Side-chain swaps in a minibinder against a DUF1543 domain-containing protein

The binder covered a surface of the target, a DUF1543 domain-containing protein from Acetobacteraceae, where a helical stretch bearing basic and hydrophobic side chains adjoined strands and loops with several acidic ones. All structures and outcomes below are computed predictions, unverified by measurement.

Target sequence: MKLYVFYLGGSAPGANIEVHDVQFAVARKPEDAYPSLISRWFGTRQSLHIDAYGCITWADGYAVTLSPERPISDRKLYFINMGGYLKGALREEHEFTFLVAATEQDAKARARKSLLVEYQHQHRDNLMEVDECLPLEQIDGLYIHLVPQENGQPVRAEWQGYRRL

Starting binder sequence: MTDEEWVEQLLQEAVRVAAERYRAIKAAAGGGASEDEMMAKLSEVFFGVYDVAKPIVREQFAGRSESAIKRLLRDIFTEFAKRLFQALS

Predicted complex (target, then binder):
């Protein structure tokens, strides 16, 4: 069983441009997640497609594992959604990442500090803000367990393309 | 007061409060805190002031759409950061 993240796209009623969402599933292979992705899609059913997916095995100094048993630790994996506008731009830009923290407040504070440091040091035209800190505790009946592991690779797209569901 | 004048006054006050708080924290640290520790404190001050400002802005412009308010807040947020860094340089 693996923890997958999916980047979904499609159309929605009344929308003039494509809409997107990030969804999570626990499955043995990506295809086993398709029914749950379809059921959760908020846009037009016929338009739903996967742009990318990856397996989350490590984040922020922790190995990510799955178990039917509730973890003892109070640390959680957080999905961090960030947004901002370039001056003059019509659309908001989004970035996301994964952090490990004991509380949503701590995850948000750490993400915010990183964004401010990047703005200051990289002389960016916009400062991004944290829009969402979503705790990933239990997905499809399995609990996320976090084991300290100093070195690892954050999630990357295992596949990128276009796959209509 | 125009909306632009209101936002300008909010920005001036936000920068003044944040700069005052950070300078006091820096003085109290007396050079004994690491660069990373001081950056964490600056972040706490900046976002603490912004989190207080957000509901005030939302109330002032409650007649606008959610998307218009979000854009306004992002503009205020960016300008606040720019002015604060200038004031502290």
């Amino acid at each position: 069983m693996k923890l997958y993240v999916f980047y979904l796209g499609g159309s929605a009623p009344g929308a003039n441009i494509e809409v997107h969402d990030v969804q999570f599933a626990v499955a043995r292979k990506p295809e086993d997640a398709y029914p749950s992705l379809i059921s959760r899609w908020f846009g037009t059913r016929q338009s739903l497609h996967i742009d990318a997916y990856g397996c989350i095995t490590w984040a922020d100094g922790y190995a990510v594992t799955l178990s039917p048993e509730r973890p003892i630790s109070d640390r959680k994996l957080y999905f961090i959604n960030m947004g901002g506008y370039l001056k003059g731009a019509l659309r908001e830009e989004h970035e996301f990442t994964f952090l490990v923290a004991a509380t949503e407040q701590d995850a948000k504070a750490r993400a915010r500090k990183s964004l401010l440091v990047e703005y200051q040091h990289q002389h960016r035209d916009n400062l991004m803000e944290v829009d969402e800190c979503l705790p990933l505790e239990q997905i499809d009946g399995l609990y996320i367990h976090l084991v300290p592991q100093e070195n690892g690779q954050p999630v990357r797209a295992e596949w990128q393309g276009y796959r209509r569901l | 007061m125009t909306d632009e004048e209101w936002v300008e006054q909010l920005l001036q006050e936000a920068v003044r409060v944040a700069a005052e708080r950070y300078r006091a924290i820096k003085a109290a640290a007396g050079g004994g805190a690491s660069e990373d520790e001081m950056m964490a404190k600056l972040s706490e001050v900046f976002f603490g002031v912004y989190d207080v400002a957000k509901p005030i802005v939302r109330e002032q412009f409650a007649g606008r759409s959610e998307s218009a308010i979000k854009r306004l807040l992002r503009d205020i947020f960016t300008e606040f950061a720019k002015r604060l860094f200038q004031a502290l340089s």

The 89-residue binder faced the target with its second and third helices. Helix 2 lay mainly along target R112, K113 and L116, while helix 3 spanned target Y85, Y119 and L127 to E129. Each candidate carried one swap made in the best design so far.

The M39->F candidate was predicted to bind about as strongly as the starting design. On helix 2, phenylalanine rested against target K113, L116 and V117, as methionine had. Binder F47 also came into contact with target L116, without evident benefit, and M39 was kept.

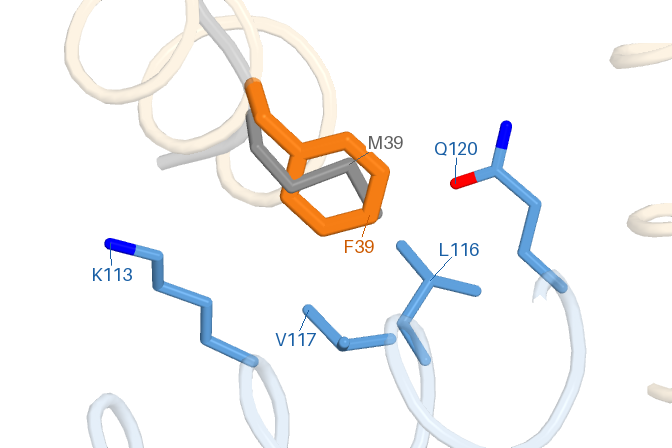
Binder M39->F beside target K113, L116, V117 and Q120, with the old side chain gray, the new one orange and target residues blue. In every panel, a dashed line is a polar contact in that particular model; the text goes by what most predictions agree on, which may be fewer bonds.

For F85->L, the prediction was reduced binding. Near the end of helix 3, phenylalanine had touched target L116, Y119 and Q120, whereas the smaller leucine no longer reached L116. The salt bridge from binder K70 to target E92 was also lost. The ring probably covered this patch better, and F85 was retained.

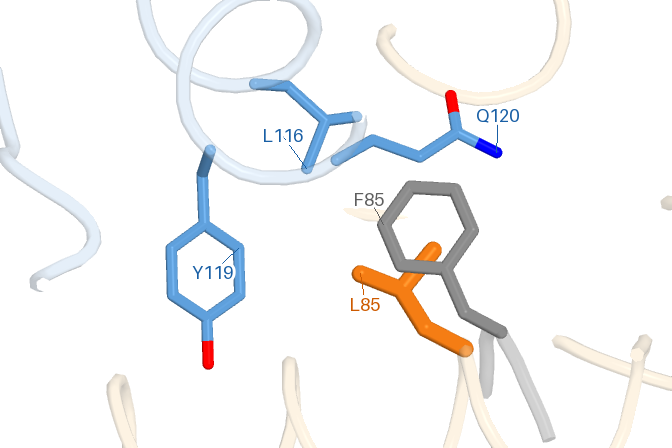
Binder F85->L with target L116, Y119 and Q120.

As a result of M39->D, predicted affinity was neither gained nor lost. Aspartate stayed against target V117 but gave up K113 and L116, while binder F47 again picked up target L116. Since a large ring and a short acid were both tolerated, this side chain seemed to contribute little. The starting design remained in place.

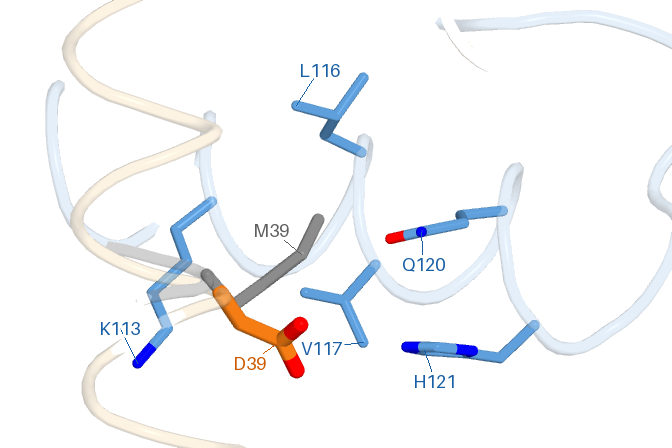
Binder M39->D near target K113, L116, V117, Q120 and H121.

Carrying R74->S, the binder was expected to attach more firmly. The helix 3 arginine had formed salt bridges with target E92 and D131, lain against Y85 and E129, and hydrogen-bonded to the G83 backbone. Serine kept the contact with target Y85 and hydrogen-bonded to its backbone instead. A compact polar group may have fitted here at less cost than a long, charged one that had to be ordered and partly stripped of water. This candidate became the best design so far.

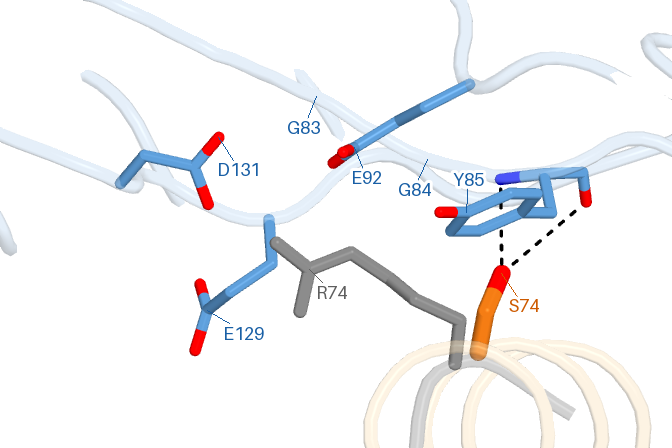
Binder R74->S among target G83, Y85, E92, E129 and D131.

K82->R, applied to this new background, yielded a binder modelled as equivalent to it. Either side chain on helix 3 only grazed target Y119, so exchanging one positive group for another altered little. The swap was not kept.

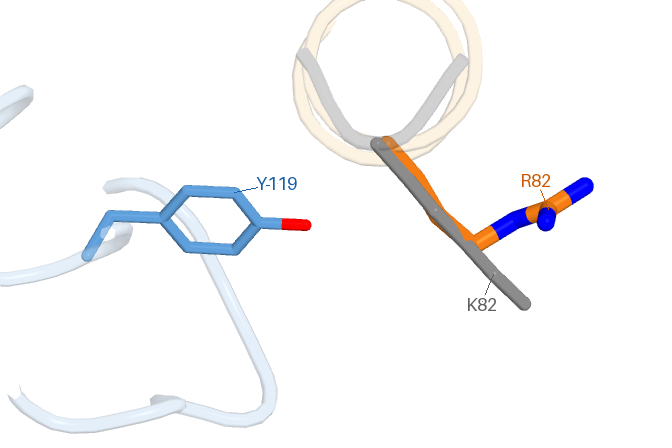
Binder K82->R next to target Y119.

With S43->Q, the computed interaction was far weaker than that of the best design so far. Serine on helix 2 had sat against target K113. Glutamine instead reached target S114 and L116 and hydrogen-bonded to the backbone of L115 and L116, while binder D36 lost its salt bridge to target K113 and binder M39 parted from target K113 and L116. The longer side chain probably disturbed a close fit between the helices, and S43 stayed.

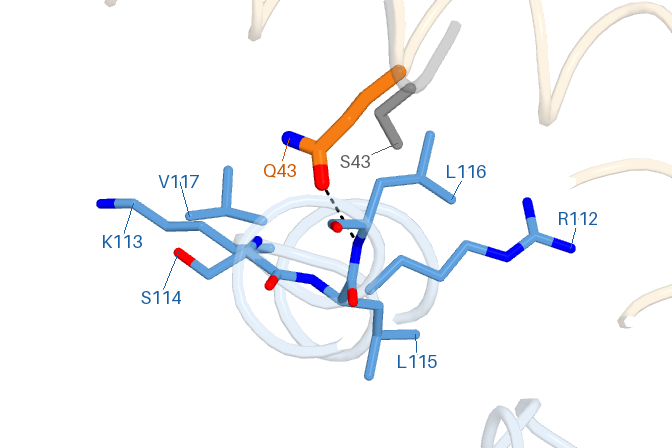
Binder S43->Q along target R112 to V117.

The F47->D candidate appeared in the model to bind much less strongly than the best design so far. The helix 2 phenylalanine had lain against target R112, and aspartate replaced that contact with a salt bridge. Binder D36 and M39 also lost interactions with target K113. Charge pairing was apparently a poor substitute for a broad ring, and the swap was dropped.

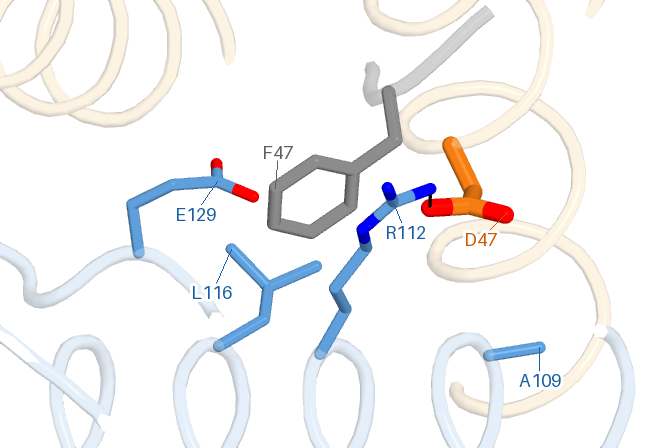
Binder F47->D with target A109, R112, L116 and E129.

For A40->S, the prediction was enhanced binding. Alanine on helix 2 had simply touched target K113, whereas serine preserved that contact and added a hydrogen bond to it. The hydroxyl likely gave the lysine a polar partner with little extra bulk. S40 was carried forward alongside S74.

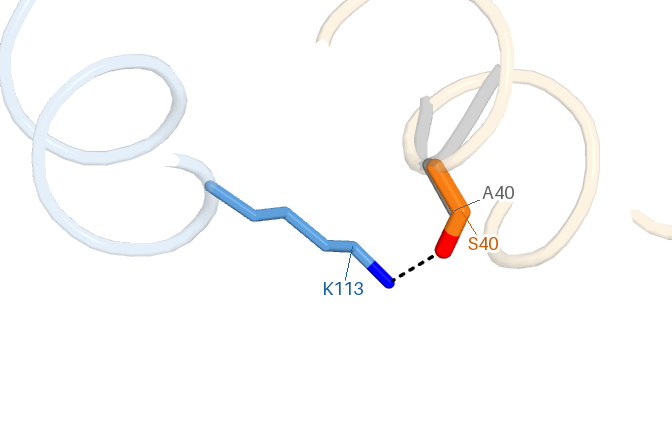
Binder A40->S beside target K113.

As a result of F47->P, much predicted affinity was lost. Proline scarcely reached target R112, against which the ring had rested, and binder M39 and S40 no longer nestled against target K113. New contacts, including binder Y50 with target R112, did not compensate. Proline lacks a backbone amide hydrogen and may also have distorted helix 2. The swap was set aside.

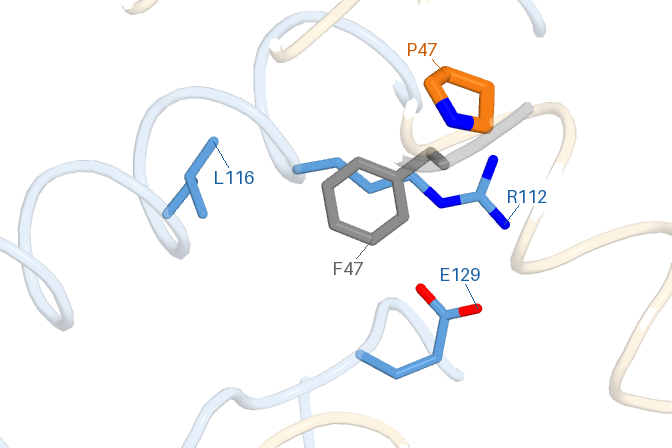
Binder F47->P with target R112, L116 and E129.

Carrying F47->M, the binder was expected to attach far less firmly. Methionine still touched target R112, while target E129 lost contact with binder F77 and gained it with binder Y50. These contacts alone did not explain so large a drop. A flexible chain may have been unable to replace a flat aromatic face against the arginine's guanidinium group. F47 was again retained.

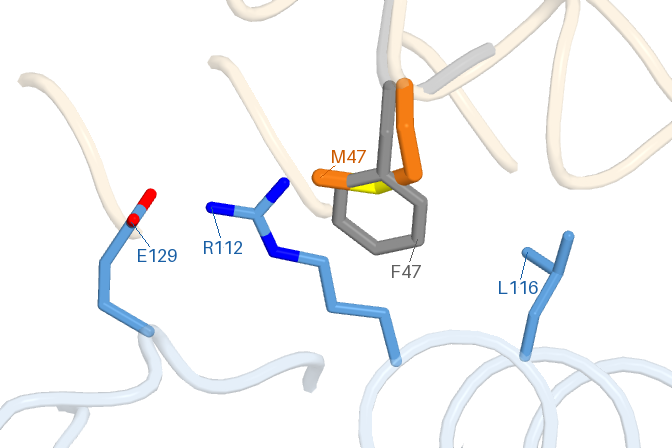
Binder F47->M with target R112, L116 and E129.

S43->A yielded a binder computed to be on a par with the best design so far. Alanine sat against target K113 just as serine had. Taken with the glutamine result, this suggested that small size mattered more here than the hydroxyl. Serine was left in place.

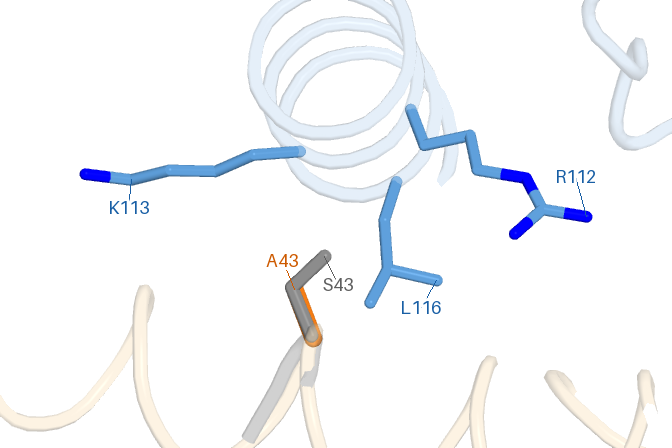
Binder S43->A near target R112, K113 and L116.

With K70->R, the modelled interaction roughly matched that of the best design so far. Lysine on helix 3 had formed a salt bridge with target E92, and arginine paired with D131 as well. Surface ion pairs compete with water, which may explain why the addition made no clear difference. K70 was kept.

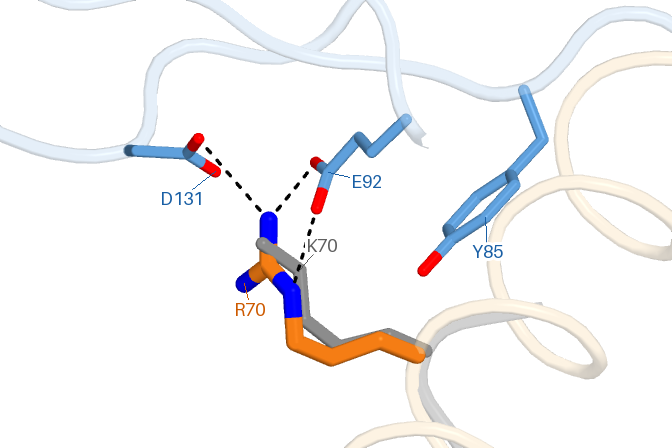
Binder K70->R with target Y85, E92 and D131.

The F77->R candidate was predicted to bind more strongly than the best design so far. Like the phenylalanine before it, this helix 3 arginine lay along target L127 and E129, but it also hydrogen-bonded to the L127 backbone. That bond, and perhaps the positive charge near an acidic residue, seemed to outweigh the lost contact between binder F46 and target L116. R77 was carried forward with S40 and S74.

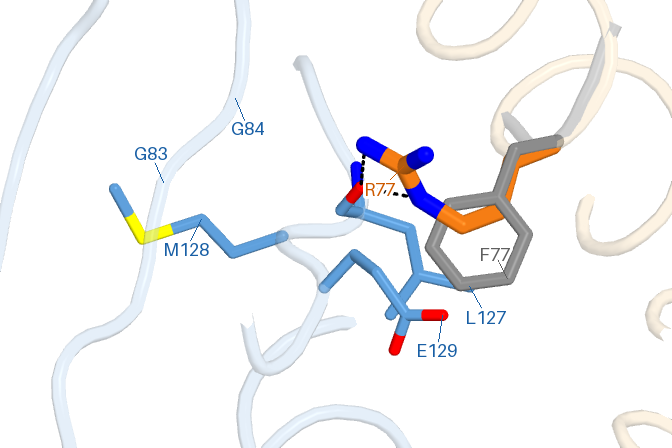
Binder F77->R among target G83, G84, L127, M128 and E129.

For R71->Y, the prediction was essentially unchanged binding. Arginine on helix 3 had touched target Y85 and L90 and hydrogen-bonded to the backbone of A89 and L90. Tyrosine stayed against target Y85 and bonded to the G88 backbone, apparently trading one hold on the loop for a comparable one. The swap was not adopted.

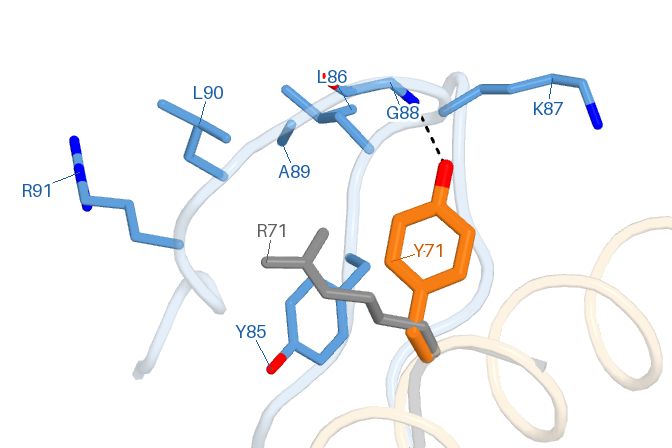
Binder R71->Y beside target Y85, G88, A89 and L90.

As a result of F47->W, predicted affinity stayed about level. Tryptophan preserved phenylalanine's contact with target R112, hydrogen-bonded to its backbone and extended to target L127 and E129, while binder F46 regained target L116. It was the only replacement tolerated at this position, consistent with a need for an aromatic ring, but its wider reach brought no clear advantage and F47 remained.

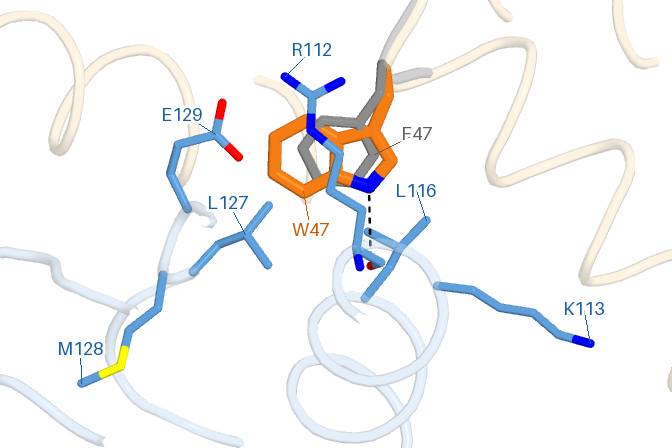
Binder F47->W with target R112, L116, L127 and E129.

The best design overall was A40->S/R74->S/F77->R. It ranked far above the starting design in predicted binding, and its interface was modelled with confidence.

Final binder sequence: MTDEEWVEQLLQEAVRVAAERYRAIKAAAGGGASEDEMMSKLSEVFFGVYDVAKPIVREQFAGRSESAIKRLLSDIRTEFAKRLFQALS

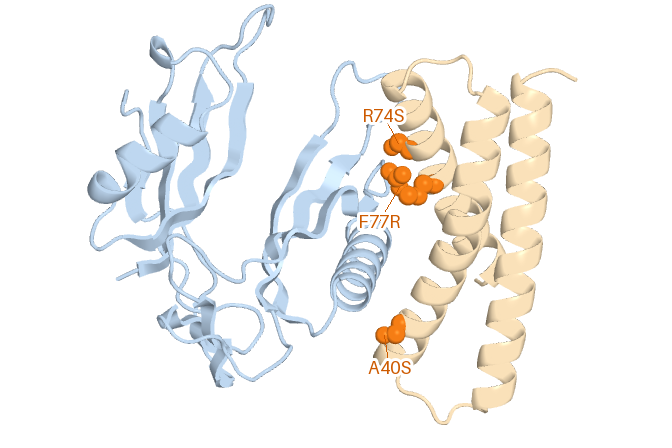
The final complex, with the target pale blue, the binder pale orange and the side chains of binder S40, S74 and R77 as orange spheres.

On binder helix 2, the predictions favored an aromatic ring at position 47 against target R112, and small side chains around target K113: a hydrogen-bonding serine at 40 and serine or alanine at 43. Binder D36 paired with the same lysine but was never itself varied. On helix 3, they favored serine over arginine at 74 beside target Y85, arginine over phenylalanine at 77 along target L127 and E129, and phenylalanine at 85 over target L116, Y119 and Q120. Binder positions 39, 70, 71 and 82 were indifferent to the swaps tried.

The predictions argued most strongly against a non-aromatic residue at binder position 47 or a long one such as glutamine at 43, and also against trimming 85 to leucine. Added salt bridges did not by themselves improve predicted binding. Each favored swap instead kept a close contact with a target residue and formed a hydrogen bond to that same residue.